Interviewer: What is the target, and where does the binder sit?

Designer: It is the anti-sigma F factor antagonist from Clostridium. A 66-residue minibinder lays its first two helices across a mostly helical surface that mixes nonpolar and charged side chains. Every structure and change in binding here is computed rather than measured.

Interviewer: The target sequence is: MWKIEEVCNVKIIYLDKEFYLDSNEVFEALIKETLEEKNKIVILSLKNIEFINSTMLGEILRFYKELIHSKGELVISSLSEDIRNLLEVTRINKIIKIFESEVEAIEYFKSLDIDYNNIKRDKK

The starting binder is: PLEEEAVGFAMNALVYFYRNTKDSDEDDEADQFIFEIFKEFLIEHGGEEVSVEELKEFLERLEERQ

Predicted complex (target, then binder):
Amino acid sequence: MWKIEEVCNVKIIYLDKEFYLDSNEVFEALIKETLEEKNKIVILSLKNIEFINSTMLGEILRFYKELIHSKGELVISSLSEDIRNLLEVTRINKIIKIFESEVEAIEYFKSLDIDYNNIKRDKK
Amino acid sequence: PLEEEAVGFAMNALVYFYRNTKDSDEDDEADQFIFEIFKEFLIEHGGEEVSVEELKEFLERLEERQ
Repeated sequence: MWKIEEVCNVKIIYLDKEFYLDSNEVFEALIKETLEEKNKIVILSLKNIEFINSTMLGEILRFYKELIHSKGELVISSLSEDIRNLLEVTRINKIIKIFESEVEAIEYFKSLDIDYNNIKRDKK
Repeated sequence: PLEEEAVGFAMNALVYFYRNTKDSDEDDEADQFIFEIFKEFLIEHGGEEVSVEELKEFLERLEERQ
């Protein structure tokens, strides 16, 4: 269904290519588990996803709302060209930040911290 | 055209989102942000200019008709 990694205090969720078969159950479980944890900074990786339907998009929007309510953040990474075009045409890219890869999304969140860490750096 | 398919896709996603967030405060900032983006999308694709409240009323009607 999905895999979870935590890197630099960011949770990365990789959806399985077959999650569309029970996407409602998947997102209910993801929302519940994420809201029970302290770390609410989430990268949703679609790197293995070739297709989304309107129900899945609605569920992603709900996940976004729940994370924002919990002072967290949801971003999406690794979209296929077709899904990227769909999100751009429907304006979802104005609601949820989109990154080319998990690495770029991690770098974004690290850059929010990096000025803070650079102040503490004494030498190379 | 692709515009009609995108509008239908977006409306279905919005109906699903609305159905699953109806118990939120009416002044919810995340809801307002999301509905405002969809409102702009609908206007750009030939929809009449509507308020967020009018959009919510329309979605309520669609849900009731099942």

What does F9R+N20D do to this binder?

Designer: Predicted binding is greatly reduced. Binder F9, in helix 1, rests against target N53, S54, L57 and L86, while binder N20 only grazes target R62. The mutant cannot be placed reliably. A charge beside those leucines is a plausible cause, though neither substitution is tested alone.

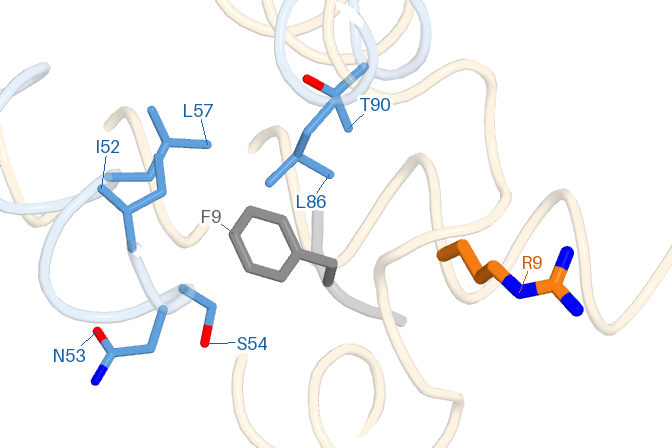
F9R overlaid on the starting pose near target S54, L57 and L86, with the old side chain gray, the new one orange and target residues blue. These views use one predicted model apiece and draw its polar contacts as dashes; the description keeps to bonds found in a majority of the models.

Interviewer: What about F9K+A10T+F33M+E44D?

Designer: It is predicted to weaken binding. Besides F9, it alters binder A10 against target T90, binder F33 against target I95, and binder E44, which forms a salt bridge with target R91. With no dependable pose, the new contacts are unknown.

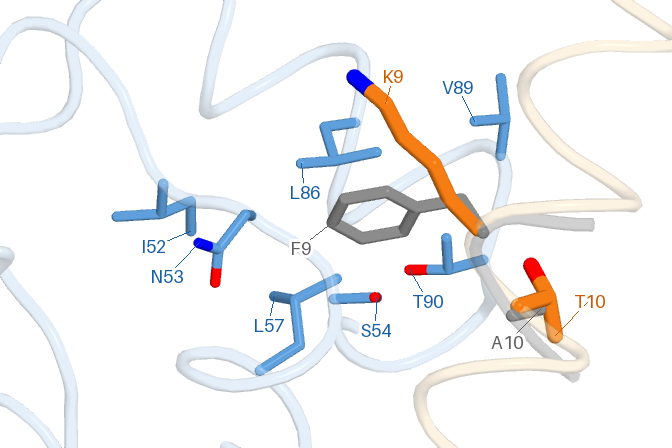
F9K and A10T near target L57, L86 and T90.

Interviewer: And F41V+R65E?

Designer: Predicted binding is essentially unchanged, so the start remains the current lead. In helix 2, valine keeps the phenylalanine's contact with target R91 but loses T90, suggesting the ring is dispensable. Binder position 65, in helix 3, has no lasting target contact either way.

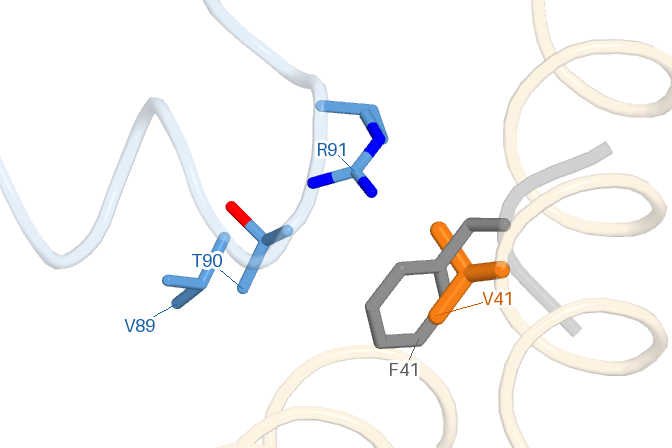
F41V beside target V89, T90 and R91.

Interviewer: How does F17Q+N20Q+T21Q+F33I fare?

Designer: Predicted binding is much weaker, and no trustworthy pose emerges. Binder F17 lies against target L61, R62 and K65, with binder T21 also meeting that lysine. Arginine and lysine have hydrocarbon stems that a ring can cover, so losing F17 may contribute.

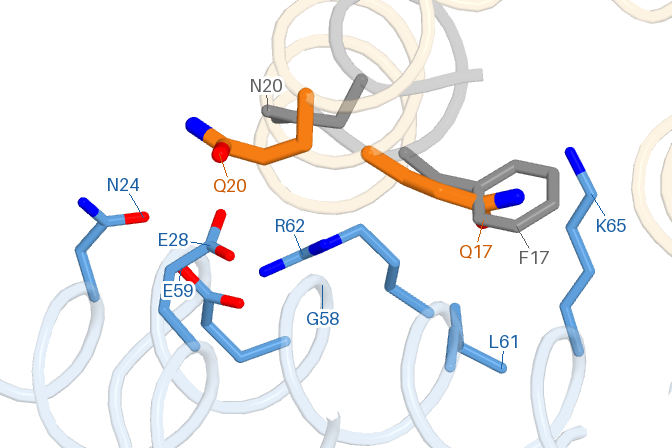
F17Q and N20Q near target L61, R62 and K65.

Interviewer: What happens with F9W+Y16D+F17Y+E44Q?

Designer: Predicted binding is reduced, and the placement is uncertain. Binder Y16 hydrogen-bonds to target N24 and E59, and an aspartate there could repel that glutamate. The mutant also enlarges two interface rings and removes the charge facing target R91, so the cause is unresolved.

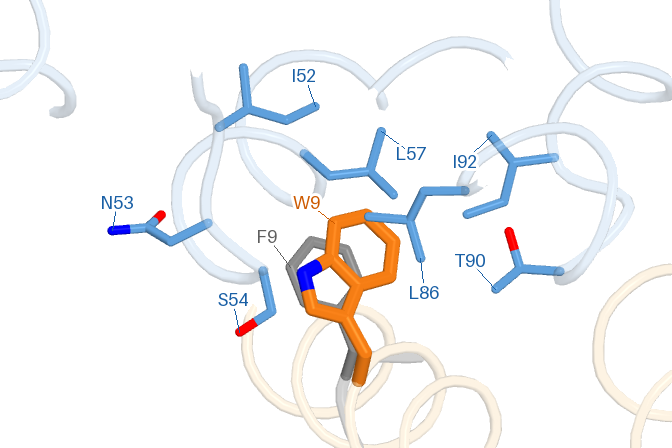
F9W among target I52, L57, L86 and I92.

Interviewer: And A10L+A30V?

Designer: Predicted binding is improved, and this becomes the current lead. Binder A30, in helix 2, touches only target K65, whereas valine also reaches Y64 and I68. Binder L10 keeps the alanine's contact with target T90. Extra nonpolar coverage probably outweighs some packing lost nearby, but neither substitution can take sole credit.

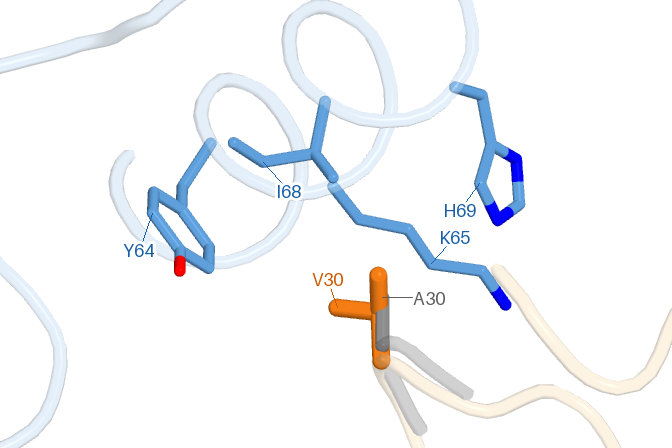
A30V beside target Y64, K65 and I68.

Interviewer: What does A13N+D28W do to that lead?

Designer: It is predicted to weaken binding sharply, leaving no reliable pose. Binder A13 sits against target S54 and L57, where asparagine may not fit. In the binder's loop, the D28 side chain that hydrogen-bonds to target H69 is replaced as well.

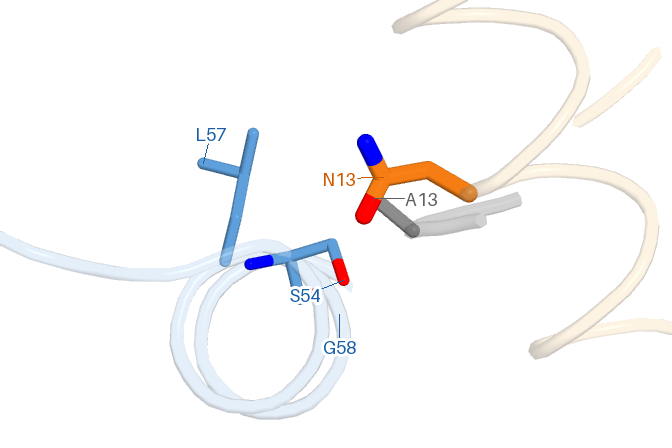
A13N near target S54, L57 and G58.

Interviewer: How about F9S+F33I?

Designer: Predicted binding is weaker. Serine only brushes target S54, L57 and L86, which the ring covers, and isoleucine no longer holds contact with target I95. New contacts elsewhere on binder helix 1 apparently cannot replace that nonpolar packing.

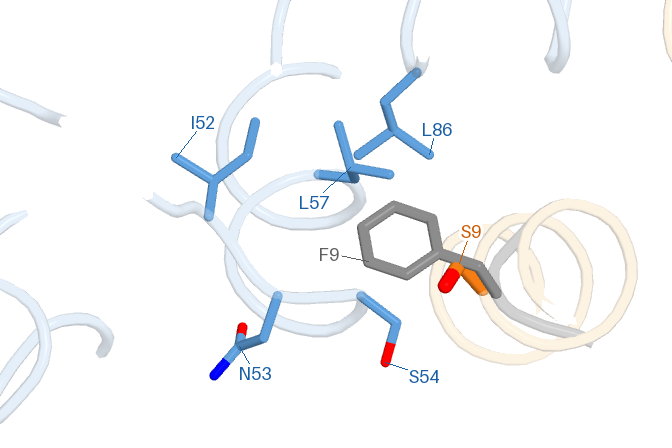
F9S facing target S54, L57 and L86.

Interviewer: And A6I+N20F?

Designer: This pair is predicted to strengthen binding, and both join the current lead. In helix 1, isoleucine settles against target V89, which alanine hardly reaches. Phenylalanine meets target R62 as asparagine does, but a ring may suit arginine's flat, charged end better. Elsewhere, binder F38 gains target L61 and I92, while binder L10 loosens from target T90.

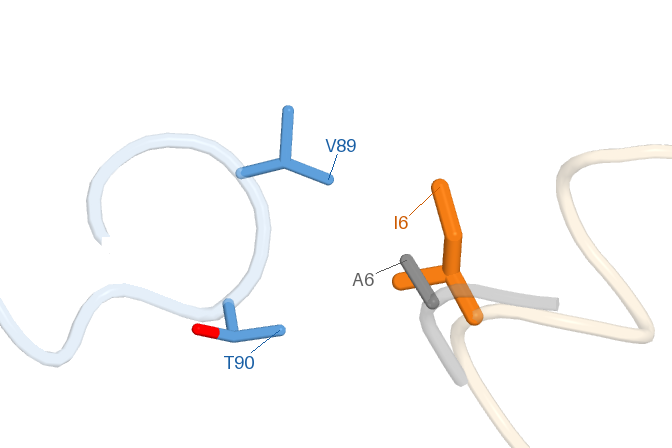
A6I beside target V89 and T90.

Interviewer: What comes of L10Q+F33Y?

Designer: Predicted binding is reduced. Glutamine adds a hydrogen bond to the backbone of target T90, and tyrosine adds one to that of target K94 while keeping I95. These contacts do not explain the loss. Perhaps the bonds fail to repay the cost of stripping water from polar groups.

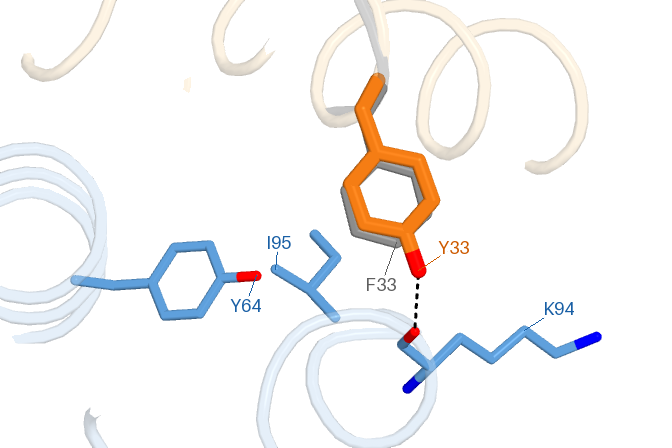
F33Y near target Y64, K94 and I95.

Interviewer: And V30E+E44W?

Designer: Predicted binding is far weaker. Binder E30 touches target I68 and H69 but gives up valine's contacts with Y64 and K65. Tryptophan merely skims target R91, and the salt bridge disappears. Both ends of helix 2 seem to lose their grip.

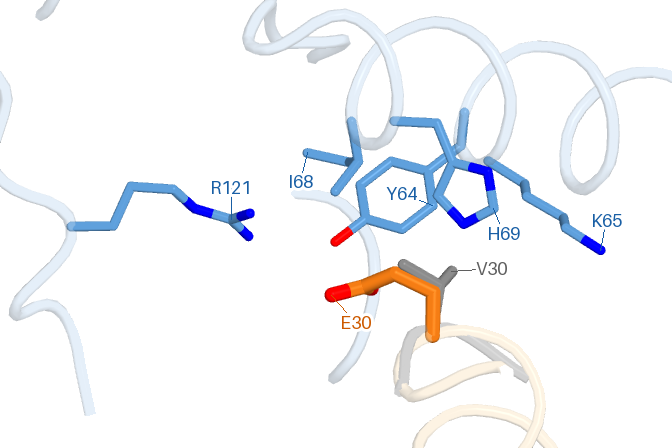
V30E near target Y64, K65, I68 and H69.

Interviewer: What about E29P+F41A?

Designer: Predicted binding is about the same, and the current lead stays. Binder position 29 makes no persistent target contact before or after, and alanine at 41 still meets target R91. As with valine earlier, that position appears not to need a ring.

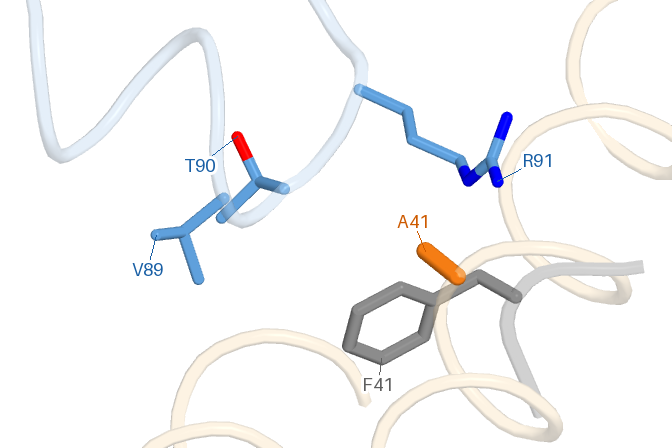
F41A beside target V89, T90 and R91.

Interviewer: How does Y16S+D31Y+F33V+E44Q turn out?

Designer: It is predicted to weaken binding greatly. Serine loses tyrosine's hydrogen bonds to target N24 and E59, and valine loses target I95. Binder Y31 still touches target K65 and binder Q44 hydrogen-bonds to target R91, but both salt bridges are gone. Any of these losses could matter.

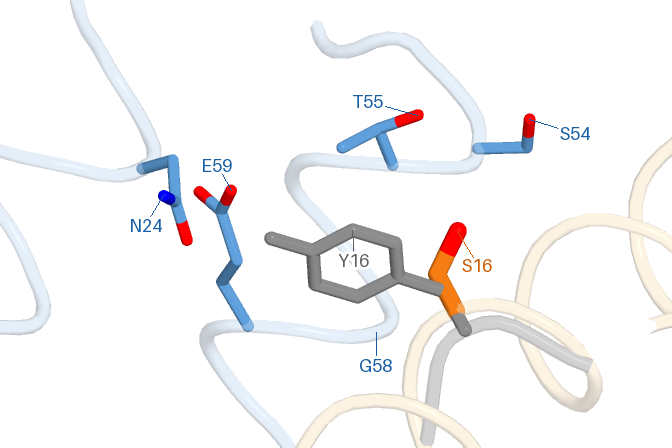
Y16S near target N24, T55, G58 and E59.

Interviewer: And F17D+F20L?

Designer: Predicted binding is much reduced, with no credible pose. Both binder rings beside target R62 are removed. Aspartate might seem a match for target R62 and K65, but binder F17 also covers target L61, so nonpolar surface probably counts for more here than opposite charge.

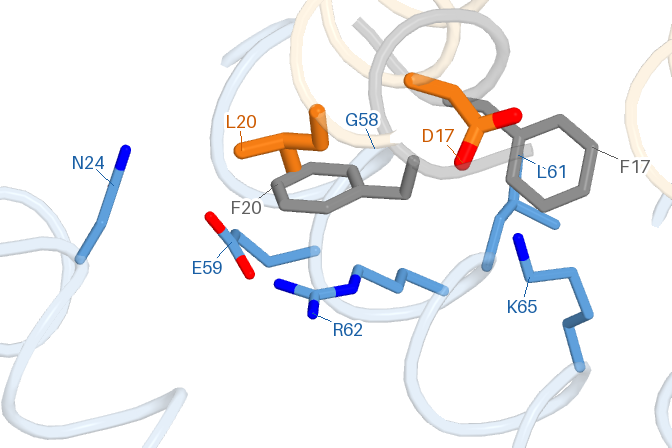
F17D and F20L near target L61, R62 and K65.

Interviewer: What does T21V+S24E+I37T+F38L do?

Designer: Predicted binding is stronger, and all four enter the current lead. In the loop, binder E24 replaces serine's hydrogen bond to target K65 with a salt bridge, despite the like charge of target E66 nearby. Binder V21 stays against that lysine. In helix 2, T37 keeps target I95 but drops R91 and K94, while binder L38 trades target L61 for R91 and retains I92 and I95. Binder Y16 loses its bond to target N24. The salt bridge may help, but its effect is not isolated.

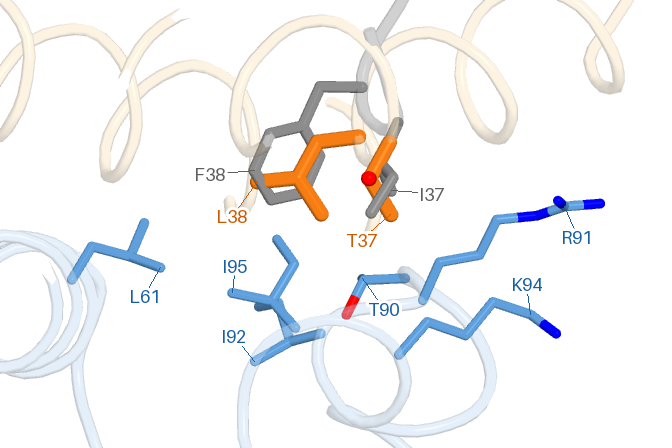
F38L and I37T near target R91, I92 and I95.

Interviewer: And A13L+L14M?

Designer: Predicted binding is sharply reduced. Leucine at 13 keeps target S54 and L57 and adds L61 and I92, while binder position 14 has no stable target contact in either form. However, binder I6, F9 and F17 lose target L86, I52 and L61, respectively. The larger side chain may wedge helix 1 out of its seat.

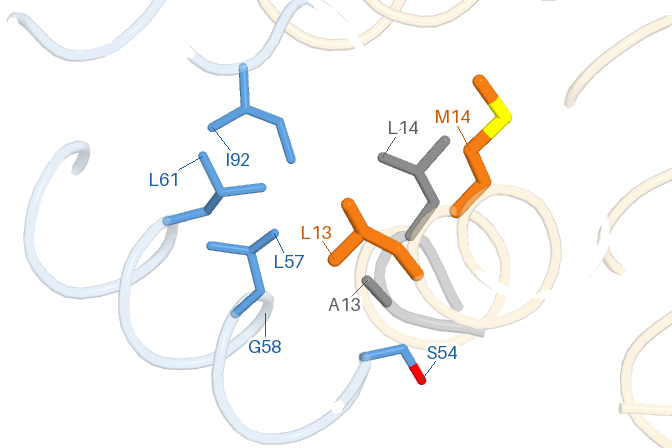
A13L and L14M with target S54, L57, L61 and I92.

Interviewer: Which design is best overall?

Designer: The one carrying A6I+A10L+N20F+T21V+S24E+A30V+I37T+F38L. Its predicted binding is far stronger than the start's, and its interface is modelled with confidence.

Its sequence is: PLEEEIVGFLMNALVYFYRFVKDEDEDDEVDQFIFETLKEFLIEHGGEEVSVEELKEFLERLEERQ

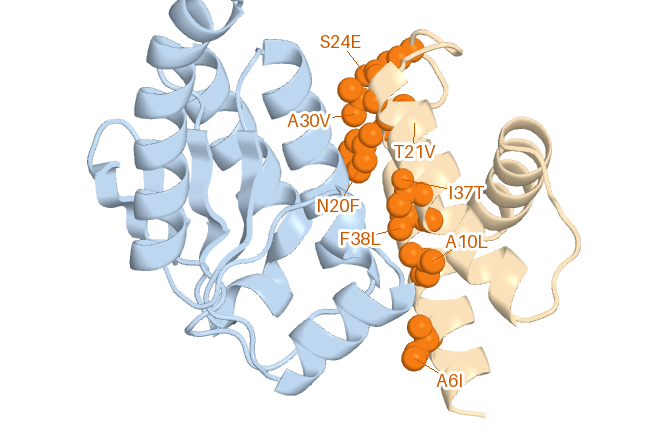
The final complex, with the target pale blue, the binder pale orange and side chains that differ from the start as orange spheres.

Interviewer: So what does this target want from a binder?

Designer: Since substitutions come in groups, each preference is an inference. On binder helix 1, the predictions favor F9 against target L57 and L86, a small A13, Y16 bonded to target E59, and F17 and F20 around target R62. They favor aliphatic side chains at binder 6 and 10 beside target V89 and T90, and at binder 30 against target Y64 and I68. Nonpolar binder F33, I34 and L38 cover target I95. Acidic binder E24 and D31 pair with target K65, as binder E44 does with target R91. Binder position 41 tolerates smaller nonpolar residues.

The predictions disfavor charged or small polar replacements for the helix 1 rings, extra bulk at 13, a charge at 30, and making nonpolar contacts polar just to add hydrogen bonds.